# Designing a minibinder for a GIY-YIG nuclease superfamily protein

The target was a bacterial protein of the GIY-YIG nuclease superfamily.

Target sequence: MKFVVYLLISENNKRTYIGSSDDIVRRIREHRRREVKSTKGFGNFKYHILEHTNNLTEAREREKYWKTTTGRRKLRKFFNKIVK

Starting binder sequence: DKDKAQKELLELASNFAEKFNKISEEQKNEIESAVINVMTSEEGEKELEKLVALLKKAFKEEYKVFLKIMLEIFEKHYPGDTKIIKLLKKYIAQ

Backbone model:
Amino acid sequence: MKFVVYLLISENNKRTYIGSSDDIVRRIREHRRREVKSTKGFGNFKYHILEHTNNLTEAREREKYWKTTTGRRKLRKFFNKIVK
Amino acid sequence: DKDKAQKELLELASNFAEKFNKISEEQKNEIESAVINVMTSEEGEKELEKLVALLKKAFKEEYKVFLKIMLEIFEKHYPGDTKIIKLLKKYIAQ
């Protein structure tokens, strides 16, 4: 069962959200329709794939990774590359 | 008619898939991200322009194969996205 670990960047580039889903089109549409509490204020956010995983356990581990100090540093590099 | 066209599209997609699998993981992720943005963004036209640029870089003149597959998917599963469908047809016809 494949999962996508993804990054959303708010329209004003000040906020980010990391999530995962096995049905990414449906999940991103939920975010667009402001049906996800954490991202309701993001406006016309940007969507980017960070990685694919083979199961939910791995997806949860990778979400946690991106929230670590090391993961945040790597995410900041990725952010600077795509926002500019 | 539609069944025959669908079989031809699947064969074309299968032949193209080998070339798609040979590009870098970073390029695959960029293209997949752009497709999802086209499907979900309120500014889908701008996202399609970005996607076409990525496809030209990755596949040069064969980028239209991808667009034809994408057009078939949109017409079958997302017929309400009329602006994107019209733009896909425009890019394919160029």

However plausible they seem, all structures and binding effects described here were computed, not measured.

## Helix 2 and its surroundings

Trial 1 combined Ile36Asn in the binder's helix 2 with Glu42Lys and Asp81Gln in its loops, and was predicted to destabilize the complex greatly compared with the starting design, the initial reference. Ile36 had rested against target Ile24, Ile28 and Tyr47, whereas Glu42 had no lasting contact and Asp81 only grazed target Arg29. The variant could not be placed reliably on the target. A polar amide would suit that hydrophobic patch poorly, but the replacements were not tested separately.

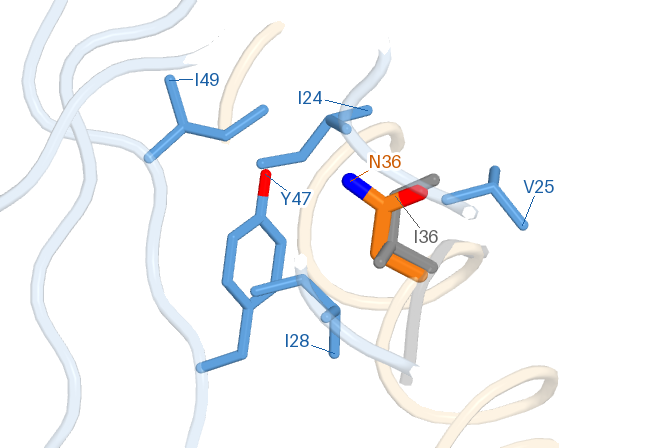
Ile36Asn overlaid on the earlier pose, with the old side chain gray, the new one orange, and target Ile24, Val25, Ile28, Tyr47 and Ile49 blue. Dashes in these pictures mark polar contacts in a single prediction; only those that persist from model to model count as bonds in the text.

Trial 2 made Ile36Leu alone, which was predicted to stabilize the complex greatly. Leucine kept the contact with target Ile28 but exchanged Ile24 and Tyr47 for Ile49, and the binder shifted. Its Asp3 now met target Val25, its Asn29 hydrogen-bonded to the backbone of target Leu50, and its Asn37 reached target Lys46, while its Thr40 left target Ile28. Leucine branches farther from the backbone than isoleucine and favors helices, which may have let helix 2 seat better. This design became the reference.

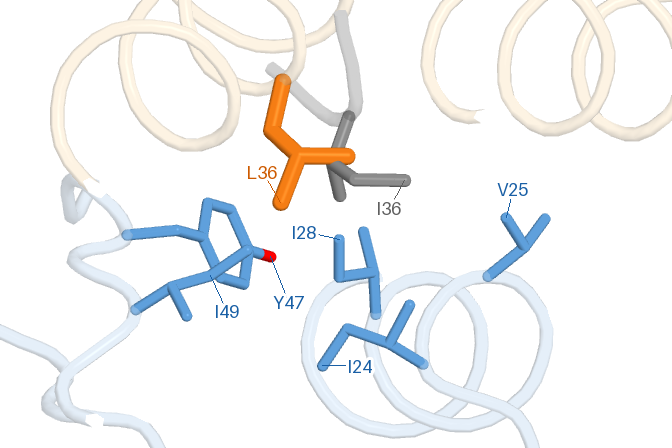
Ile36Leu beside target Ile24, Val25, Ile28, Tyr47 and Ile49.

In trial 3, Gln6Leu in helix 1 joined Asn29Val and Ser33Lys in helix 2, and the prediction was a much less stable complex, with no dependable binding arrangement. Gln6 had touched target Val25, while Asn29 and Ser33 had hydrogen-bonded to the backbone of a target strand, at Leu50 and Ile49 respectively. Valine's side chain cannot hydrogen-bond and lysine is far longer than serine, so the hold on that strand may have suffered.

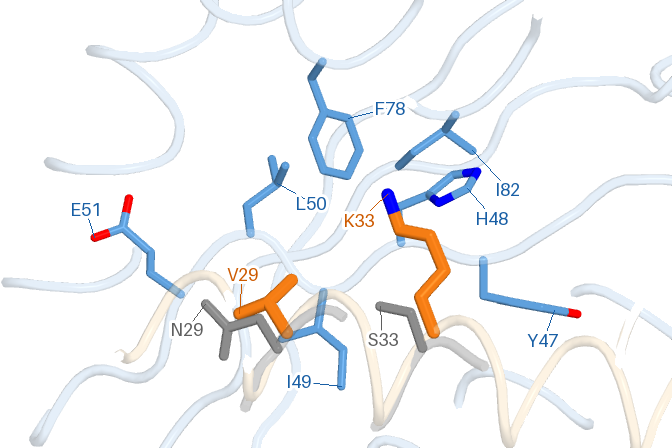
Asn29Val and Ser33Lys overlaid on the earlier pose, with target Tyr47, His48, Ile49, Leu50 and Glu51.

Trial 4, Thr40Asn near the end of helix 2, was predicted to destabilize the complex sharply. Thr40 had lain against target Arg32 and Tyr47, with a hydrogen bond from its backbone to that arginine. With asparagine, the binder's placement became uncertain. Asparagine lacks threonine's methyl group, but the contacts alone did not establish why it fared poorly in this background.

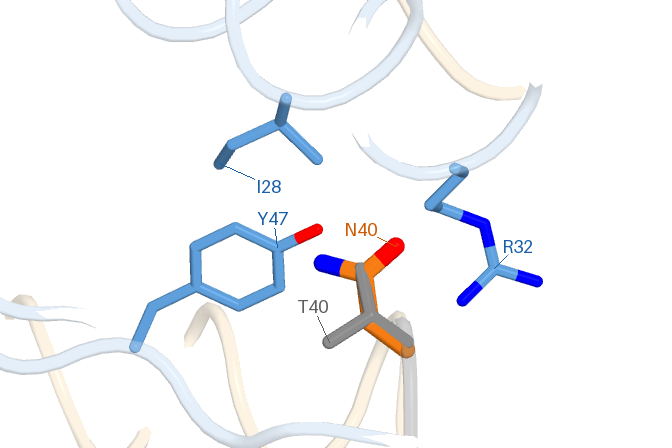
Thr40Asn overlaid on the earlier pose, with target Ile28, Arg32 and Tyr47.

## The scaffold behind the interface

Trial 5 introduced Lys60Pro in a binder loop, and predicted stability fell steeply. Neither residue made a persistent target contact, and binder Leu36 even gained one with target Tyr47. The contacts did not explain this result.

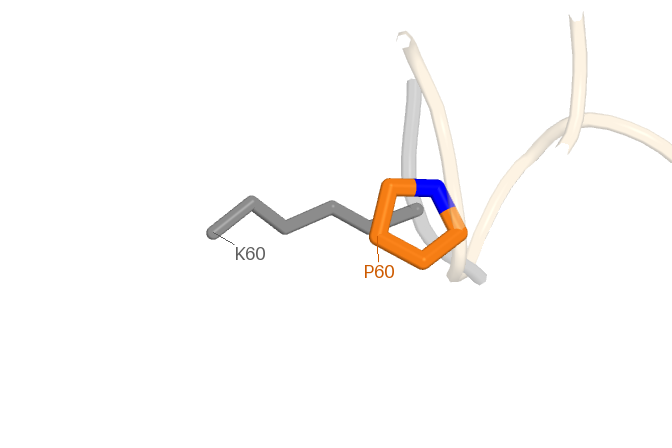
Lys60Pro, with no target residue near enough to draw.

Gly44Pro in helix 3, the replacement in trial 6, was predicted to destabilize the complex severely, leaving no trustworthy pose. Gly44 had no steady partner on the target, so the effect was probably indirect. Proline restricts the backbone and lacks an amide hydrogen, and it may have distorted the beginning of this helix.

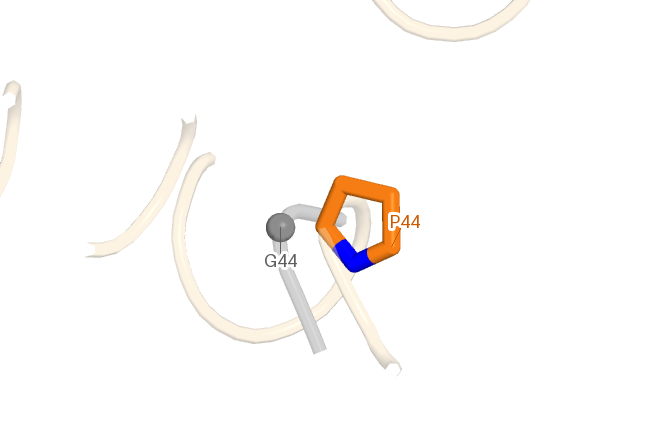
Gly44Pro overlaid on the earlier pose, with no target residue in drawing range.

## Polar contacts around the hydrophobic patch

Trial 7 placed Lys7Met, Glu32Arg and Glu47Ala in helices 1, 2 and 3 respectively, a set predicted to destabilize the complex strongly. Lys7 had leaned on target Val25, and Glu47 had formed a salt bridge with target Lys46. Glu32 had lain against target Ile49 while hydrogen-bonding to target His52. No clear binding mode remained. The charge reversal and the removal of a salt-bridging group were both plausible causes.

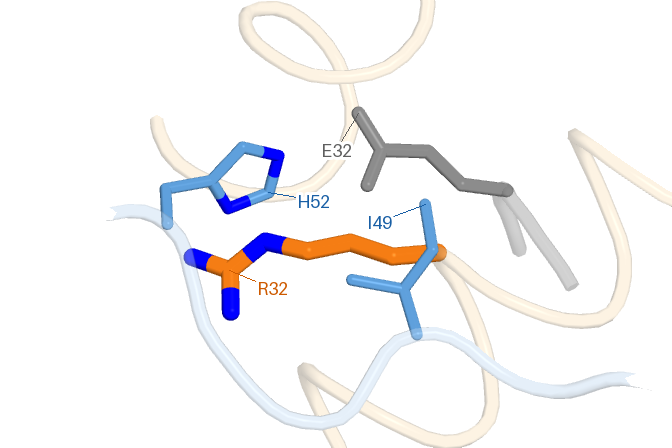
Glu32Arg beside target Ile49 and His52.

Trial 8 shortened a helix 2 side chain with Glu30Asp and left predicted stability essentially unchanged. Glu30 had no consistent contact in the reference, whereas Asp30 formed a salt bridge with target Lys81, and binder Asn29 gained a hydrogen bond to target His52. Such polar contacts may have added little because water competes for the same groups. The replacement was not kept.

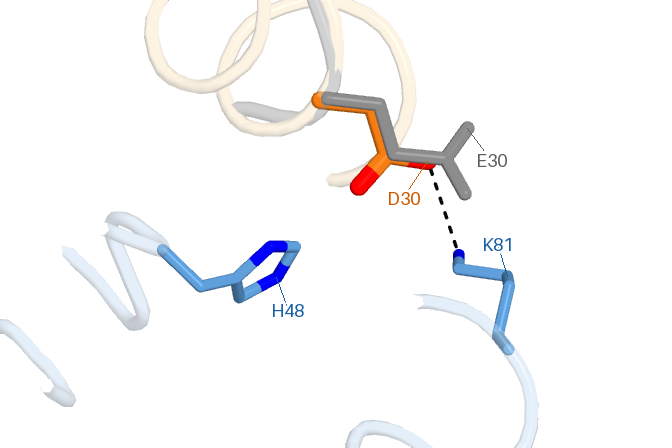
Glu30Asp beside target His48 and Lys81.

For trial 9, Glu26Phe and Glu32Tyr in helix 2 came with Lys50Gln in helix 3, and together they were predicted to destabilize the complex greatly. The binder lost the carboxylates that had engaged target Lys81 and His52, and its position became doubtful. Removing binder Lys50 should have eased repulsion from target Lys46, but any such benefit did not rescue the combination.

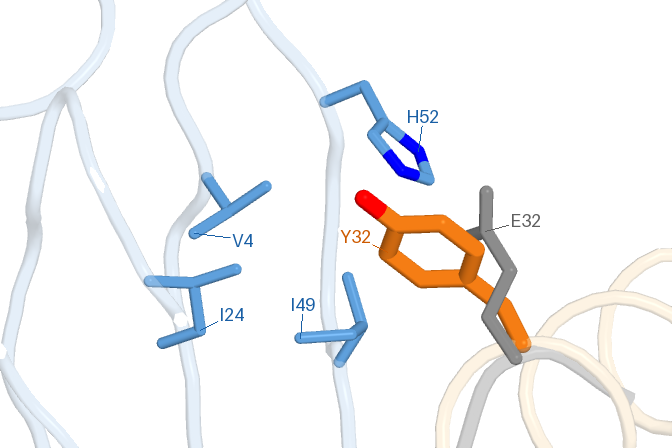
Glu32Tyr beside target Val4, Ile24, Ile49 and His52.

Trial 10 reversed a charge in helix 1 with Asp3Arg, and a large destabilization was predicted. Asp3 had touched target Val25 and formed a salt bridge with target Arg29. The variant had no reliable pose, probably because an attractive pair had become a meeting of positive charges.

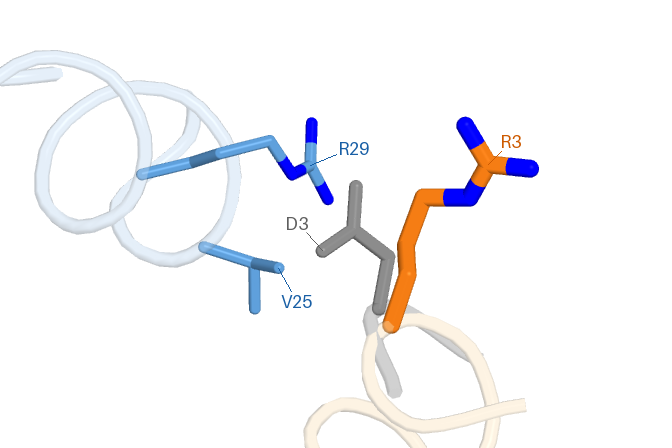
Asp3Arg beside target Val25 and Arg29.

Trial 11 joined Asp3Ser to Glu25Gln and Asn29Gln in helix 2, and was predicted to destabilize the complex heavily, with no convincing placement. Serine could not keep the salt bridge to target Arg29, and the extra methylene of binder Gln29 may have misaligned its amide with the backbone of target Leu50. Glu25 had only brushed target His52, making it a less obvious cause, though no replacement was isolated.

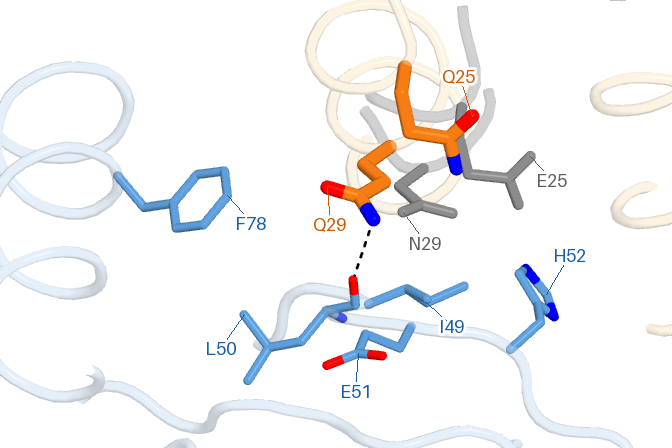
Asn29Gln and Glu25Gln beside target Ile49, Leu50, Glu51, His52 and Phe78.

With Glu32Val alone in trial 12, the complex was predicted to be far less stable, and the pose was unresolved. Valine might seem a good neighbor for target Ile49, but it is short, less favorable in helices, and unable to make glutamate's hydrogen bond to target His52.

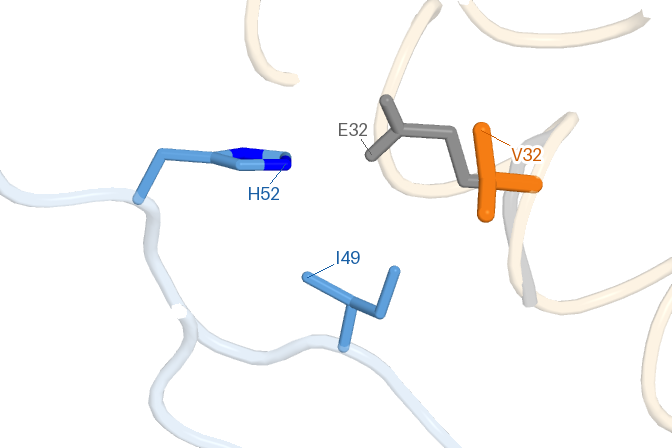
Glu32Val beside target Ile49 and His52.

Trial 13 combined Glu30Asp, Ser33Met and Leu36Val, all in helix 2, and was predicted to destabilize the complex greatly, leaving its geometry uncertain. Glu30Asp had been neutral alone, so suspicion fell on the others. Methionine removed the hydroxyl suited to bonding with the backbone of target Ile49, and valine may have been too short to fill leucine's place against target Ile28 and Ile49.

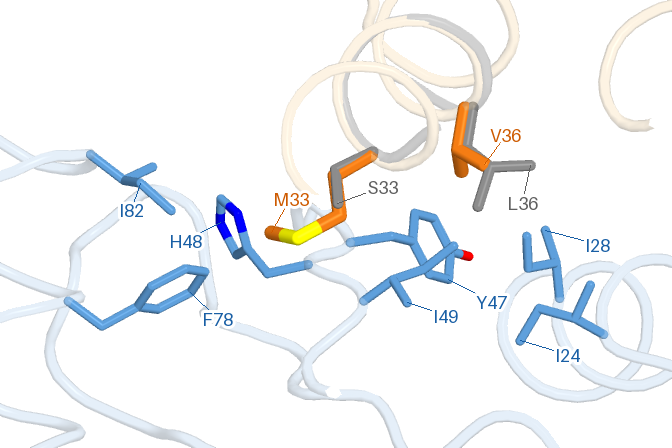
Leu36Val and Ser33Met overlaid on the earlier pose, with target Ile24, Ile28, Tyr47, His48 and Ile49.

Trial 14, Glu32Asn, brought a large predicted loss of stability and no well-defined pose. Asparagine can hydrogen-bond, but it is neutral and shorter than glutamate. Together with the valine, arginine and tyrosine variants, this suggested that the site beside target Ile49 and His52 favored glutamate's particular reach and charge. The reference still carried only Ile36Leu.

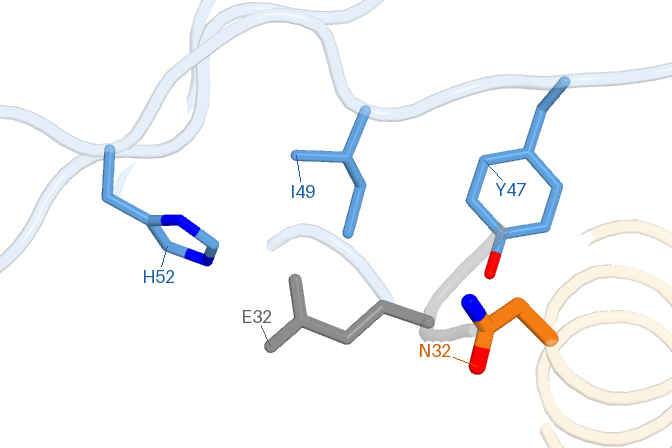
Glu32Asn beside target Tyr47, Ile49 and His52.

## The rim of the interface and its supports

Trial 15 combined Phe20Tyr in a loop, Thr40Asn in helix 2 and Ile69Lys in helix 4, and was predicted to stabilize the complex greatly. Asn40 still lay against target Arg32 and Tyr47, although the backbone hydrogen bond to that arginine disappeared. Binder positions 20 and 69 had no regular target contact before or after. Since Thr40Asn alone had been strongly destabilizing in trial 4, one or both companions made the difference, perhaps by adjusting the binder's fold. The contacts did not show how. This design became the reference.

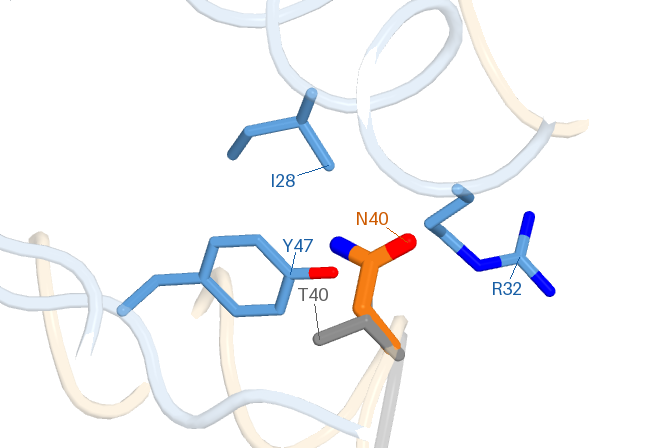
Thr40Asn beside target Ile28, Arg32 and Tyr47.

Trial 16 made Lys7Arg in helix 1, which was predicted neither to stabilize nor to destabilize the complex appreciably. Arginine preserved the salt bridge to target Asp23 and the contact with target Val25 that lysine made in the new reference, while coming near the positive charge of target Arg29. Either long, basic side chain seemed to serve, and lysine stayed.

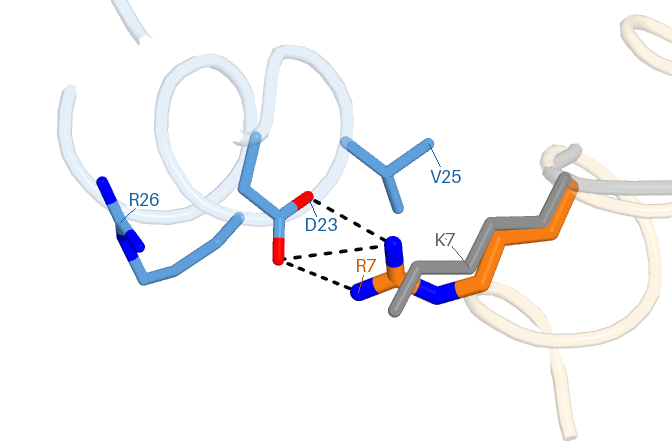
Lys7Arg beside target Asp23, Val25 and Arg26.

In trial 17, the loop replacements Glu42Lys and Lys60Pro accompanied Lys50Ile in helix 3, and predicted stability stayed about the same. Binder Glu42 had sat near the like-charged target Glu11 and hydrogen-bonded to target Asn44, which Lys42 merely skimmed. Ile50 removed a positive charge near target Lys46 without making a lasting contact. Reduced repulsion may have offset the lost bond. Pro60 again had no steady contact, and its penalty from trial 5 was either absent or masked here. None of these replacements was kept.

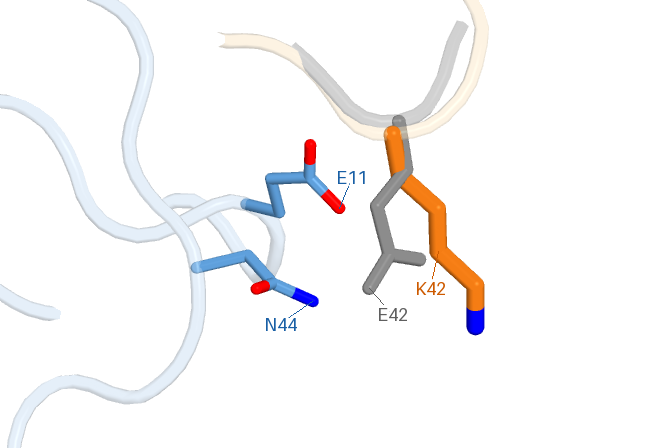
Glu42Lys beside target Glu11 and Asn44.

## The whole interface

The best design came from trial 15 and carried Phe20Tyr, Ile36Leu, Thr40Asn and Ile69Lys. It was predicted to form a far more stable complex than the starting binder, with a confidently modelled interface.

Final binder sequence: DKDKAQKELLELASNFAEKYNKISEEQKNEIESAVLNVMNSEEGEKELEKLVALLKKAFKEEYKVFLKKMLEIFEKHYPGDTKIIKLLKKYIAQ

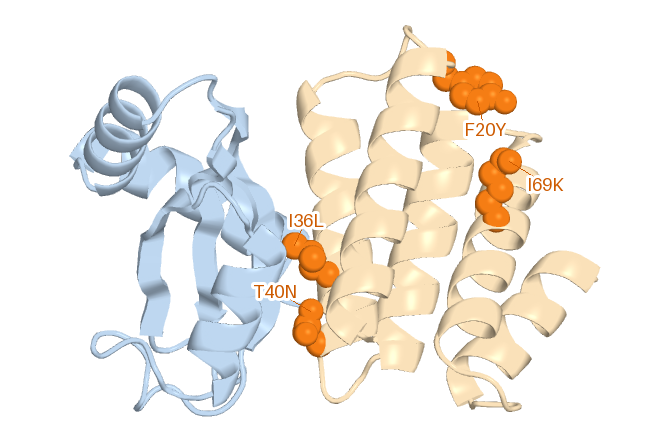
The final complex, with the target pale blue, the binder pale orange and the side chains that differ from the start as orange spheres.

The predictions favored an interface carried by the binder's helix 2, with leucine at position 36 against target Ile28 and Ile49. Around it, they favored compact hydrogen-bonding side chains: binder Asn29, Ser33 and Asn37 engaged the target backbone at Leu50, Ile49 and Tyr47. Glutamate was preferred at binder position 32, reaching target His52. Asparagine at position 40, against target Arg32 and Tyr47, was favored only alongside Phe20Tyr and Ile69Lys.

At the rim, the favored design paired opposite charges: binder Asp3 with target Arg29, binder Glu26 and Glu30 with target Lys81, binder Glu47 with target Lys46, and lysine or arginine at binder position 7 with target Asp23.

The predictions argued against reversing the charge of binder Asp3, replacing Glu32, or putting proline at position 44, while proline at 60 was a risk that varied with the other replacements. Less directly, because they came in combinations, asparagine or valine at binder position 36, long side chains at 33 and replacements of Asn29 were also disfavored.